The target is a DNA/RNA-binding protein with an Alba-like domain, from candidate division MSBL1: MEEIRIGEKSKGEYISAVLWAFRNSHDSVVVAGLGTRISKSFDIVGEVVETLDNVEKKNSETFEKEGVPGIRITLSKREVEK

The starting binder is a nanobody: QVQLQESGGGLVQAGGSLRLTCALSERILGNYVMGWFRQPPGKEREFVASLLWKYGAAHYTDSVKGRFTISRDNAENTLYLQMNSLKTEDTAVYYCAARRARYYIDSEDWDYWGQGTQVTVSS

The two are predicted to dock like this:
């Protein structure tokens, strides 16, 4: 499972990375954002789901790292893969 | 339907630069992935670079990273390939191509292709 950790790069760069991960035969991708990057993580996920026909948000889980809240958002291809 | 027209090819010495242009017949209003491909003499067509039009985000094949830059001008509805530090191995017919992003992960096929422009790099 590929994990993309959201940092200082542009939103477009992260969206492109997620699309590329799915194209390279990954069935699931996790978008993870810590602290102030939580909203950016949701923005990226929203655009990916709107862009691709057969990718959906499966799950979002909160976590904490050294007292800082974060989010892990799992995207998956729909069951029509293969 | 999108029509693509390449220009900017030509003869250049190794180490030189060229800028390829791909004019699109229609404004890109949806999510498209644009690409540049090349076909060297006697070889199959190969991927060079791609760009997610809406965001301008790019990917490159390893052999051109750091030398080539794909970009676009939304107002002019134009895709570019800036080619620097050209090598004789870069000699090929270069094609621009387009596909809708919504199918990007389901198929290797590109929906629209230009006619190609010849790039020749001499030593």
């Amino acid at each position: 499972m590929e994990e993309i950790r959201i940092g200082e790069k542009s939103k477009g760069e992260y969206i492109s990375a997620v699309l590329w991960a799915f194209r390279n035969s990954h069935d699931s991708v996790v978008v993870a954002g810590l602290g102030t990057r939580i909203s950016k993580s949701f923005d990226i996920v929203g655009e990916v789901v709107e862009t691709l026909d057969n990718v959906e948000k499966k799950n979002s889980e909160t976590f904490e790292k050294e007292g800082v809240p974060g989010i892990r958002i799992t995207l998956s291809k729909r069951e029509v893969e293969k | 339907q999108v029509q693509l027209q390449e220009s900017g090819g030509g003869l250049v010495q190794a180490g030189g630069s060229l800028r390829l242009t791909c004019a699109l017949s229609e404004r890109i209003l949806g999510n498209y992935v644009m690409g540049w491909f090349r076909q060297p003499p006697g070889k199959e067509r190969e991927f060079v670079a791609s760009l997610l039009w809406k965001y301008g985000a790019a990917h490159y094949t390893d052999s051109v990273k750091g030398r080539f830059t794909i970009s676009r001008d939304n107002a002019e509805n134009t895709l570019y390939l800036q080619m620097n530090s050209l090598k004789t191995e870069d000699t090929a017919v270069y094609y621009c191509a387009a596909r809708r992003a919504r199918y990007y992960i389901d198929s290797e096929d590109w929906d629209y292709w230009g006619q190609g422009t010849q790039v020749t790099v001499s030593s």

The site is mostly helical. Target residues Ile15, Leu19, Trp20, Phe22 and Leu52 offer nonpolar surface, while Arg23, Glu47, Asp53, Asn54 and Lys77 offer charges and hydrogen bonds. The nanobody meets them mainly through its CDR2 and CDR3 loops. Numbering is sequential along each chain, and every edit is made to the binder's best design so far, called the reference. All structures and binding effects here are predicted, not measured.

Round 1 makes Tyr55→Ile and Ser107→Val. Next to the reference, the variant is predicted to bind far worse. Tyr55 in CDR2 ordinarily lies against target Gly12, Ile15 and Glu47, hydrogen-bonding to the last, while Ser107 makes a backbone hydrogen bond to target Arg23. No reliable pose emerges, and losing the tyrosine's ring and hydroxyl is a plausible cause.

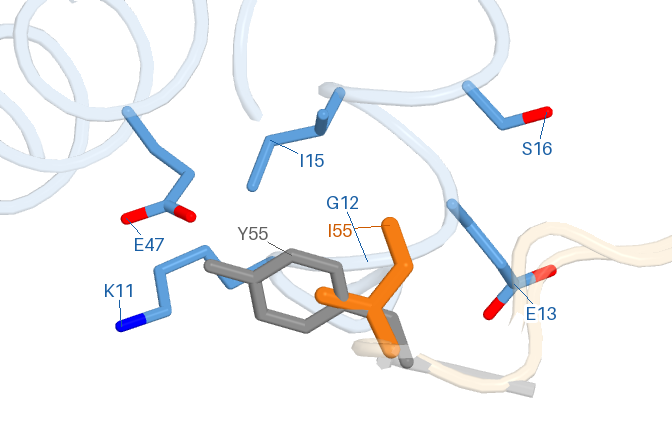
Tyr55→Ile is overlaid on the reference pose, with the old side chain gray, the new one orange, and target residues including Gly12, Ile15 and Glu47 blue. Only one of the repeated predictions is pictured each time, with dashes for its possible hydrogen bonds; the description keeps to bonds found in a majority of the models.

Round 2 pairs Ala57→Tyr with Arg102→Tyr, and the prediction is far weaker binding. The variant cannot be placed with confidence. Tyrosine cannot reproduce Arg102's salt bridge to target Asp53, and at position 57 it may crowd target Gly12, Glu13 and Ser16, which alanine only grazes.

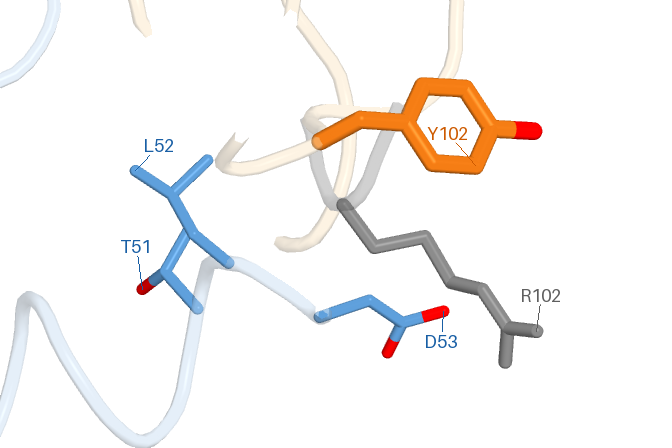
Arg102→Tyr is overlaid on the reference pose beside target Thr51, Leu52 and Asp53.

In round 3, with Arg102→Tyr and Tyr103→Leu present, predicted binding is diminished. The pose is again uncertain. Since Tyr103 only brushes target Asp53, the loss of the neighboring arginine's salt bridge is the likelier explanation.

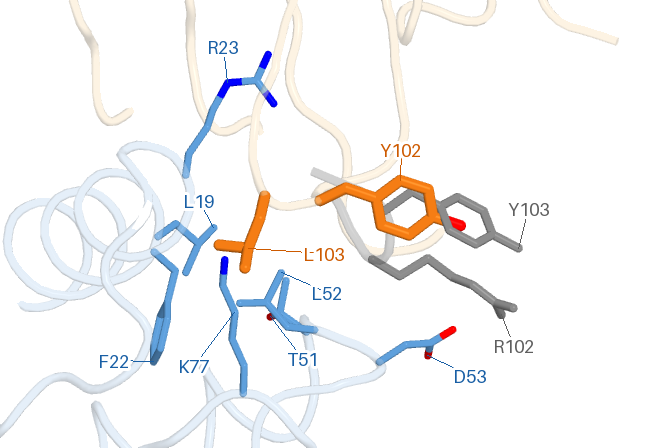
Arg102→Tyr and Tyr103→Leu are superimposed on the reference pose near target Leu52 and Asp53.

Given Arg99→Val and Ala101→Leu in round 4, binding is expected to improve greatly. Valine makes no lasting contact, but it removes a positive charge near target Arg23. Leucine reaches target Leu19, whereas alanine only skims target Thr51 and Leu52. Reduced repulsion and added nonpolar packing may both contribute, and both CDR3 edits enter the reference.

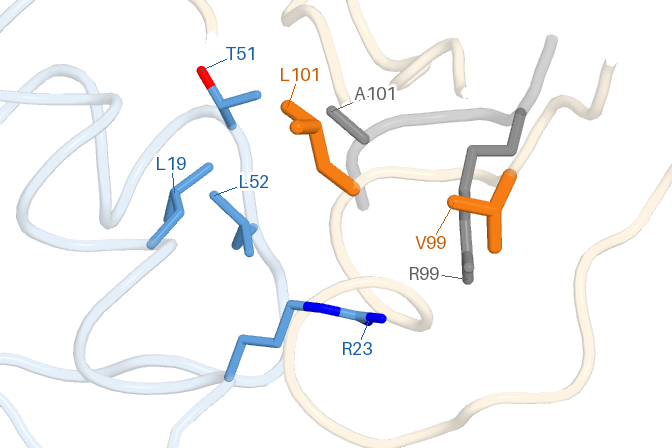
Arg99→Val and Ala101→Leu appear with target Leu19, Arg23, Thr51 and Leu52.

Round 5 makes Val33→Ile and Glu108→Asp. Next to the reference, this variant is predicted to bind better. Ile33 in CDR1 comes just within reach of target Leu19. Asp108 forms a salt bridge with target Arg23, which the reference's longer glutamate does not hold steadily. That pairing may explain the gain, and both edits are kept.

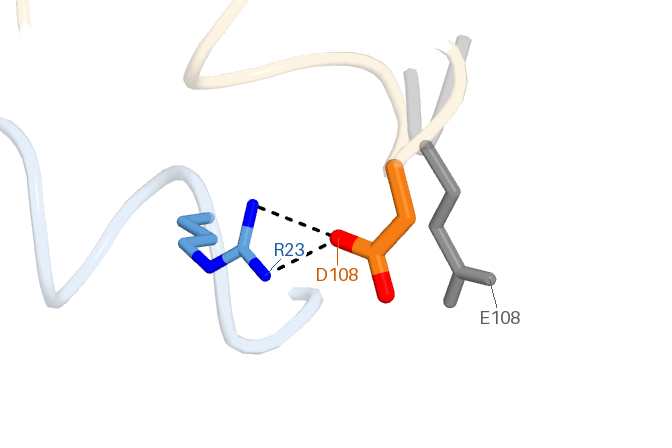
Glu108→Asp appears beside target Arg23.

For Ile105→Glu and Asp106→Arg in round 6, the prediction is far weaker binding. Ile105 in CDR3 nestles among target Leu19, Phe22, Leu52 and Lys77, and Asp106 hydrogen-bonds to target Asn54. The variant has no dependable pose, perhaps because burying a carboxylate in largely nonpolar surroundings is costly.

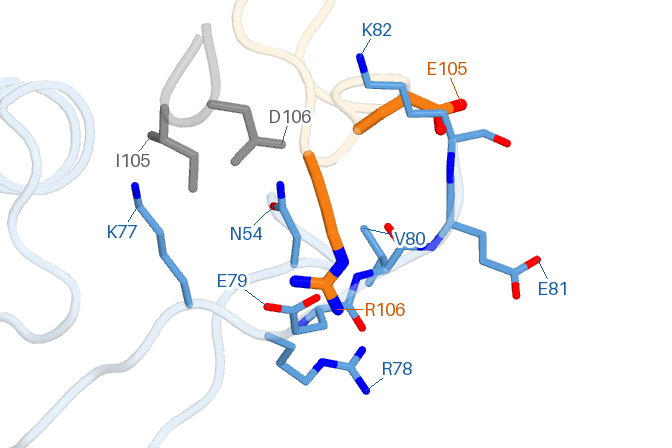
Ile105→Glu and Asp106→Arg are overlaid on the reference pose near target Asn54, Lys77 and Val80.

In round 7, with Tyr104→Pro and Ser107→Asn present, predicted binding falls sharply. Ser107 now only grazes target Arg23, but Tyr104 rests on target Leu19 and Arg23 and makes a backbone hydrogen bond to the latter. Proline removes the aromatic ring and may distort the loop, consistent with the unresolved pose.

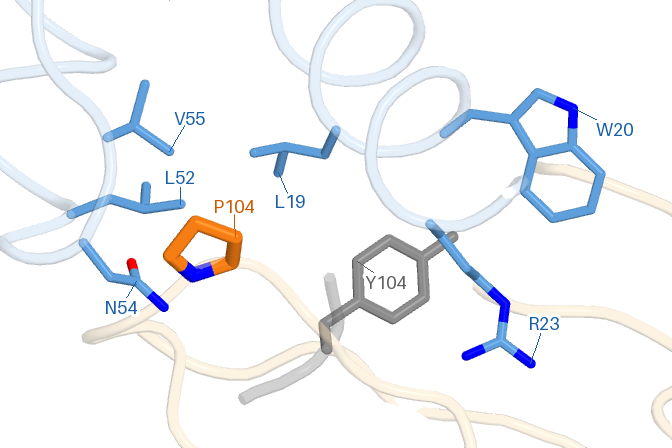
Tyr104→Pro is superimposed on the reference pose near target Leu19, Trp20 and Arg23.

Given Tyr55→Ile and Ile105→Thr in round 8, binding is expected to be greatly diminished. No convincing pose remains. Isoleucine cannot supply Tyr55's hydrogen bond to target Glu47, and the smaller, more polar threonine probably covers target Leu19 and Phe22 poorly.

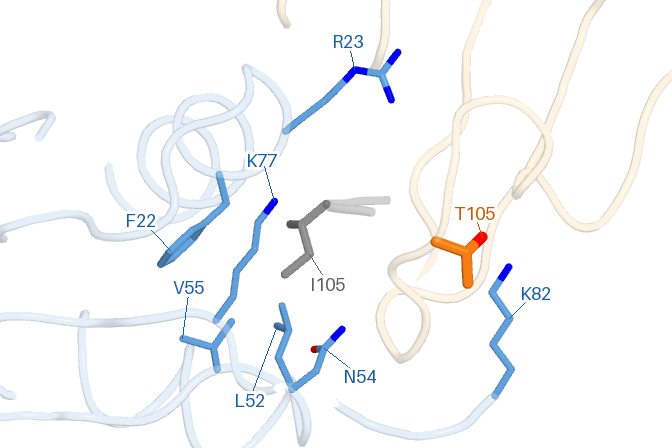
Ile105→Thr is overlaid on the reference pose near target Phe22, Leu52 and Lys77.

Round 9 makes Ser50→Val and Ile105→Lys. Against the reference, the variant is predicted to bind far worse. Its placement is uncertain. Ser50 has only marginal contact with target Trp20, so suspicion falls on Lys105, which would bring positive charge to a nonpolar patch beside target Lys77.

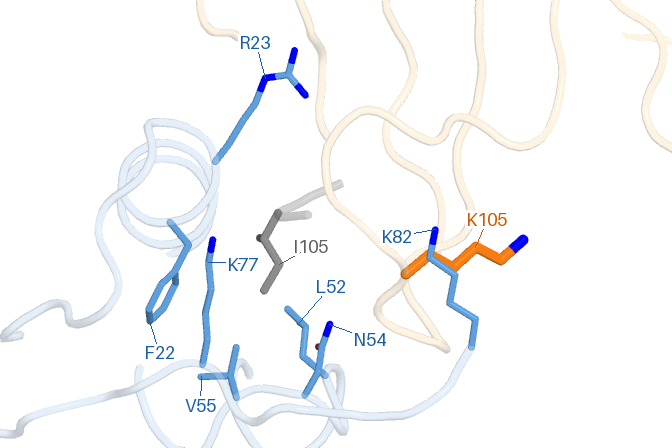
Ile105→Lys is overlaid on the reference pose near target Phe22, Leu52 and Lys77.

For His59→Tyr and Arg102→Val in round 10, the prediction is far weaker binding. His59 hydrogen-bonds to target Ser16 and leans on target Trp20, where tyrosine may be too bulky. Valine forfeits the salt bridge to target Asp53. Without a trustworthy pose, both explanations remain tentative.

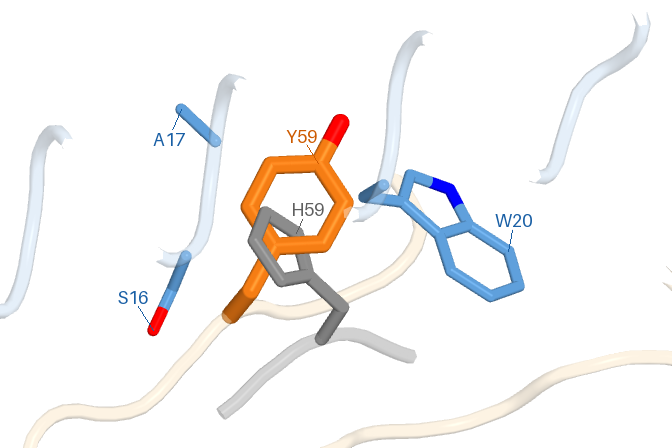
His59→Tyr appears with target Ser16, Ala17 and Trp20.

In round 11, with Tyr103→Asp and Tyr104→Phe present, predicted binding is enhanced. Position 103 has no stable contact before or after. Phe104 keeps the tyrosine's contacts and adds target Trp20, suggesting that a ring without a hydroxyl suits this surface. Binder Ile105 gains packing on target Asn54 and binder Asp108 a backbone hydrogen bond to target Arg23, although binder His59 releases target Ser16. Both edits join the reference.

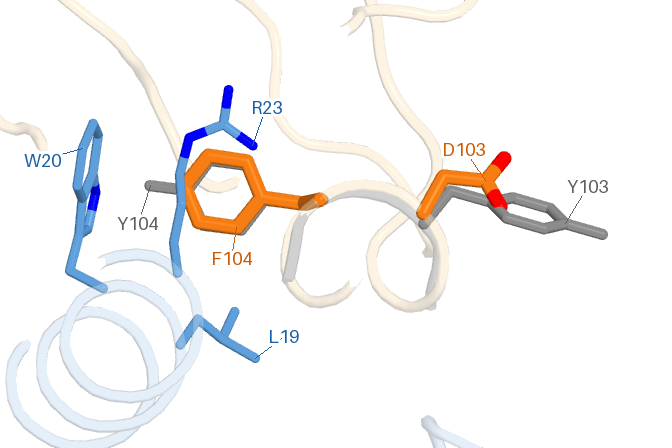
Tyr103→Asp and Tyr104→Phe appear with target Leu19, Trp20 and Arg23.

Given His59→Pro and Arg102→His in round 12, much weaker binding is expected. Proline still touches target Trp20. His102 hydrogen-bonds to target Asp53 and Asn54, but the salt bridge is gone, and binder Ile105 loses its packing against target Leu52 and Lys77. The new hydrogen bonds apparently do not compensate.

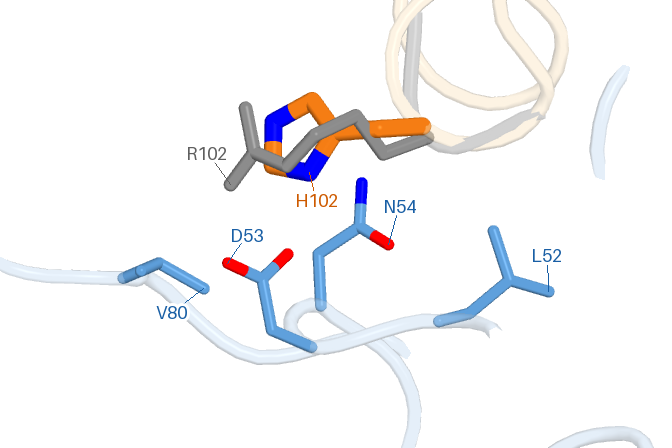
Arg102→His appears with target Asp53 and Asn54.

Round 13 makes Asn31→Ser and Phe104→Asp. Next to the reference, the variant is predicted to bind far worse. Asn31 scarcely meets target Thr51, so the lack of a clear pose more probably reflects replacing the ring against target Leu19 and Trp20 with a short, charged group.

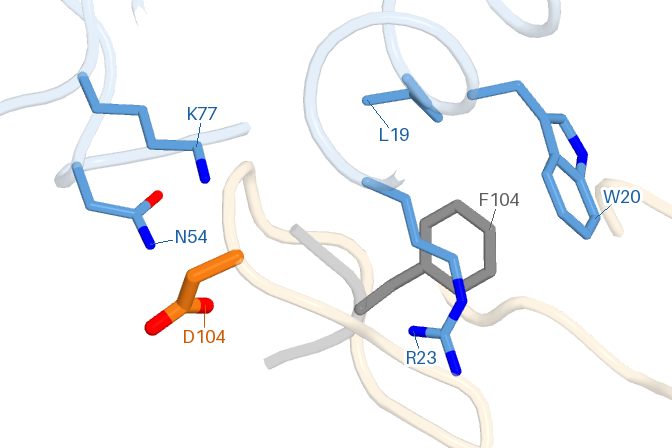
Phe104→Asp is superimposed on the reference pose near target Leu19, Trp20 and Arg23.

For Tyr55→Met and Arg102→Pro in round 14, the prediction is weaker binding. Methionine still lies along target Lys11, Gly12 and Glu47, but loses target Ile15 and the hydrogen bond to Glu47. Proline keeps the backbone hydrogen bond to target Asn54 but not the salt bridge to Asp53. Either loss could account for the decline.

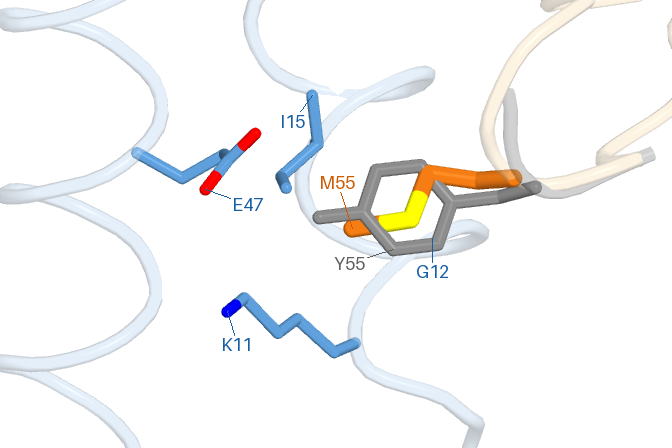
Tyr55→Met appears with target Lys11, Gly12, Ile15 and Glu47.

In round 15, with the binder edits Leu52→Ile and Ile105→Leu present, predicted binding drops steeply. Binder position 52 loses target Ile15 and Leu19, retaining only Ser16. Position 105 gains target Arg23 but gives up Leu19, Asn54 and Lys77, and binder Leu101 also leaves target Leu19. Both edits merely move a branch point, which suggests that shape matters as well as hydrophobicity.

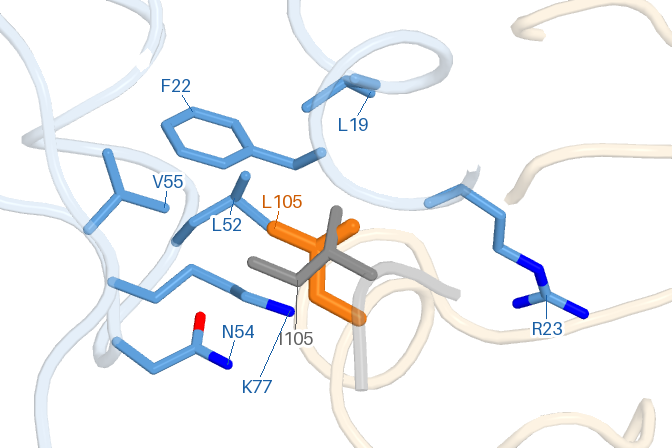
Ile105→Leu appears with target Leu19, Phe22, Arg23 and Leu52.

Given Leu101→Ala and Trp110→Tyr in round 16, binding is expected to be diminished. Either aromatic residue at 110 only brushes target Arg23. Ala101 keeps target Leu52 but falls short of Leu19, the likelier source of the loss.

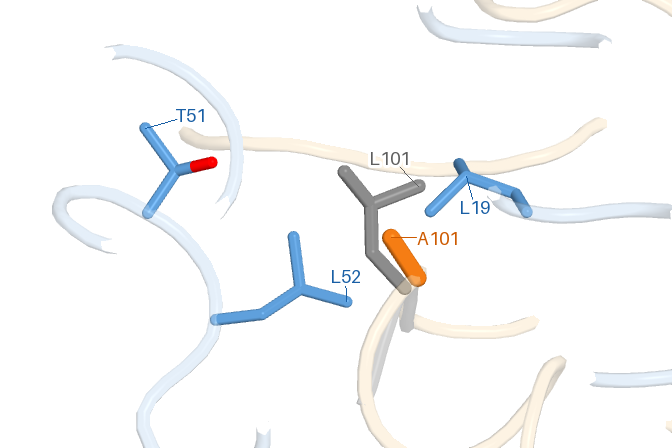
Leu101→Ala appears with target Leu19, Thr51 and Leu52.

Round 17 makes Asn31→Asp and Leu101→Ile. Against the reference, the variant is predicted to bind far worse. Position 31 loses its faint contact with target Thr51, and Ile101 settles on that threonine instead of target Leu19 and Leu52. Binder Asp108 also loses its backbone hydrogen bond to target Arg23. Branching nearer the backbone may misdirect side chain 101, though the new charge at 31 could also contribute.

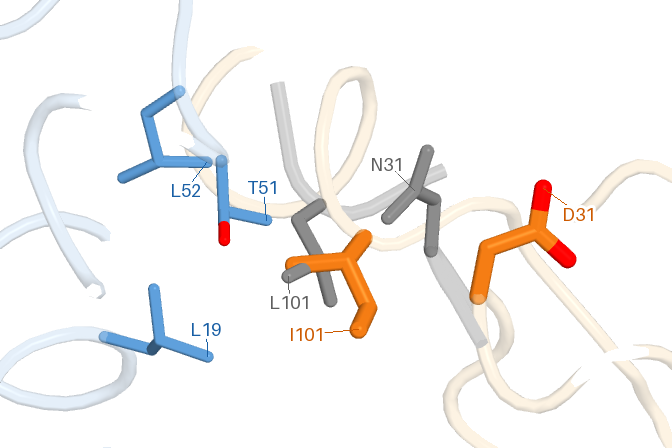
Asn31→Asp and Leu101→Ile appear with target Leu19, Thr51 and Leu52.

The best design overall comes from round 11 and is predicted to bind far better than the start. It carries Val33→Ile, Arg99→Val, Ala101→Leu, Tyr103→Asp, Tyr104→Phe and Glu108→Asp.

Its sequence is: QVQLQESGGGLVQAGGSLRLTCALSERILGNYIMGWFRQPPGKEREFVASLLWKYGAAHYTDSVKGRFTISRDNAENTLYLQMNSLKTEDTAVYYCAAVRLRDFIDSDDWDYWGQGTQVTVSS

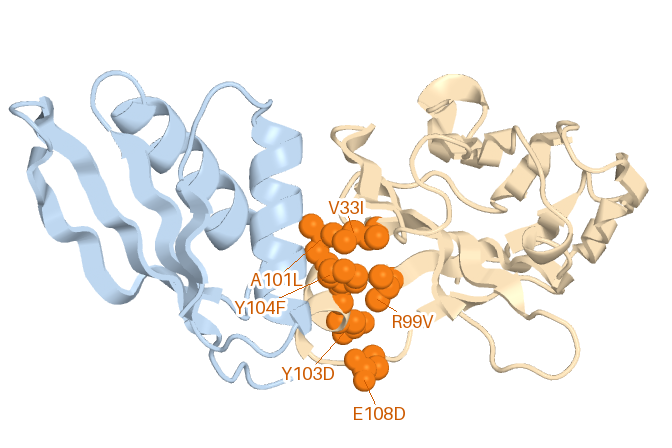
The final complex shows the target in pale blue and the binder in pale orange, with side chains that differ from the start as orange spheres.

The predictions favor a binder that surrounds target Leu19 with closely fitting nonpolar side chains: leucine at binder positions 52 and 101, phenylalanine at 104 and isoleucine at 105. Around this core, they favor Tyr55 for packing and a hydrogen bond to target Glu47, and Arg102 for a salt bridge to target Asp53. Near target Arg23, they favor a neutral residue at 99 and aspartate at 108, whose contact in the final complex is a backbone hydrogen bond.

They disfavor charged or small polar side chains at 104 and 105, proline at 104, a shortened side chain at 101, and even exchanges of leucine and isoleucine within the core. Because every round changes two residues, each preference at a single position remains an inference.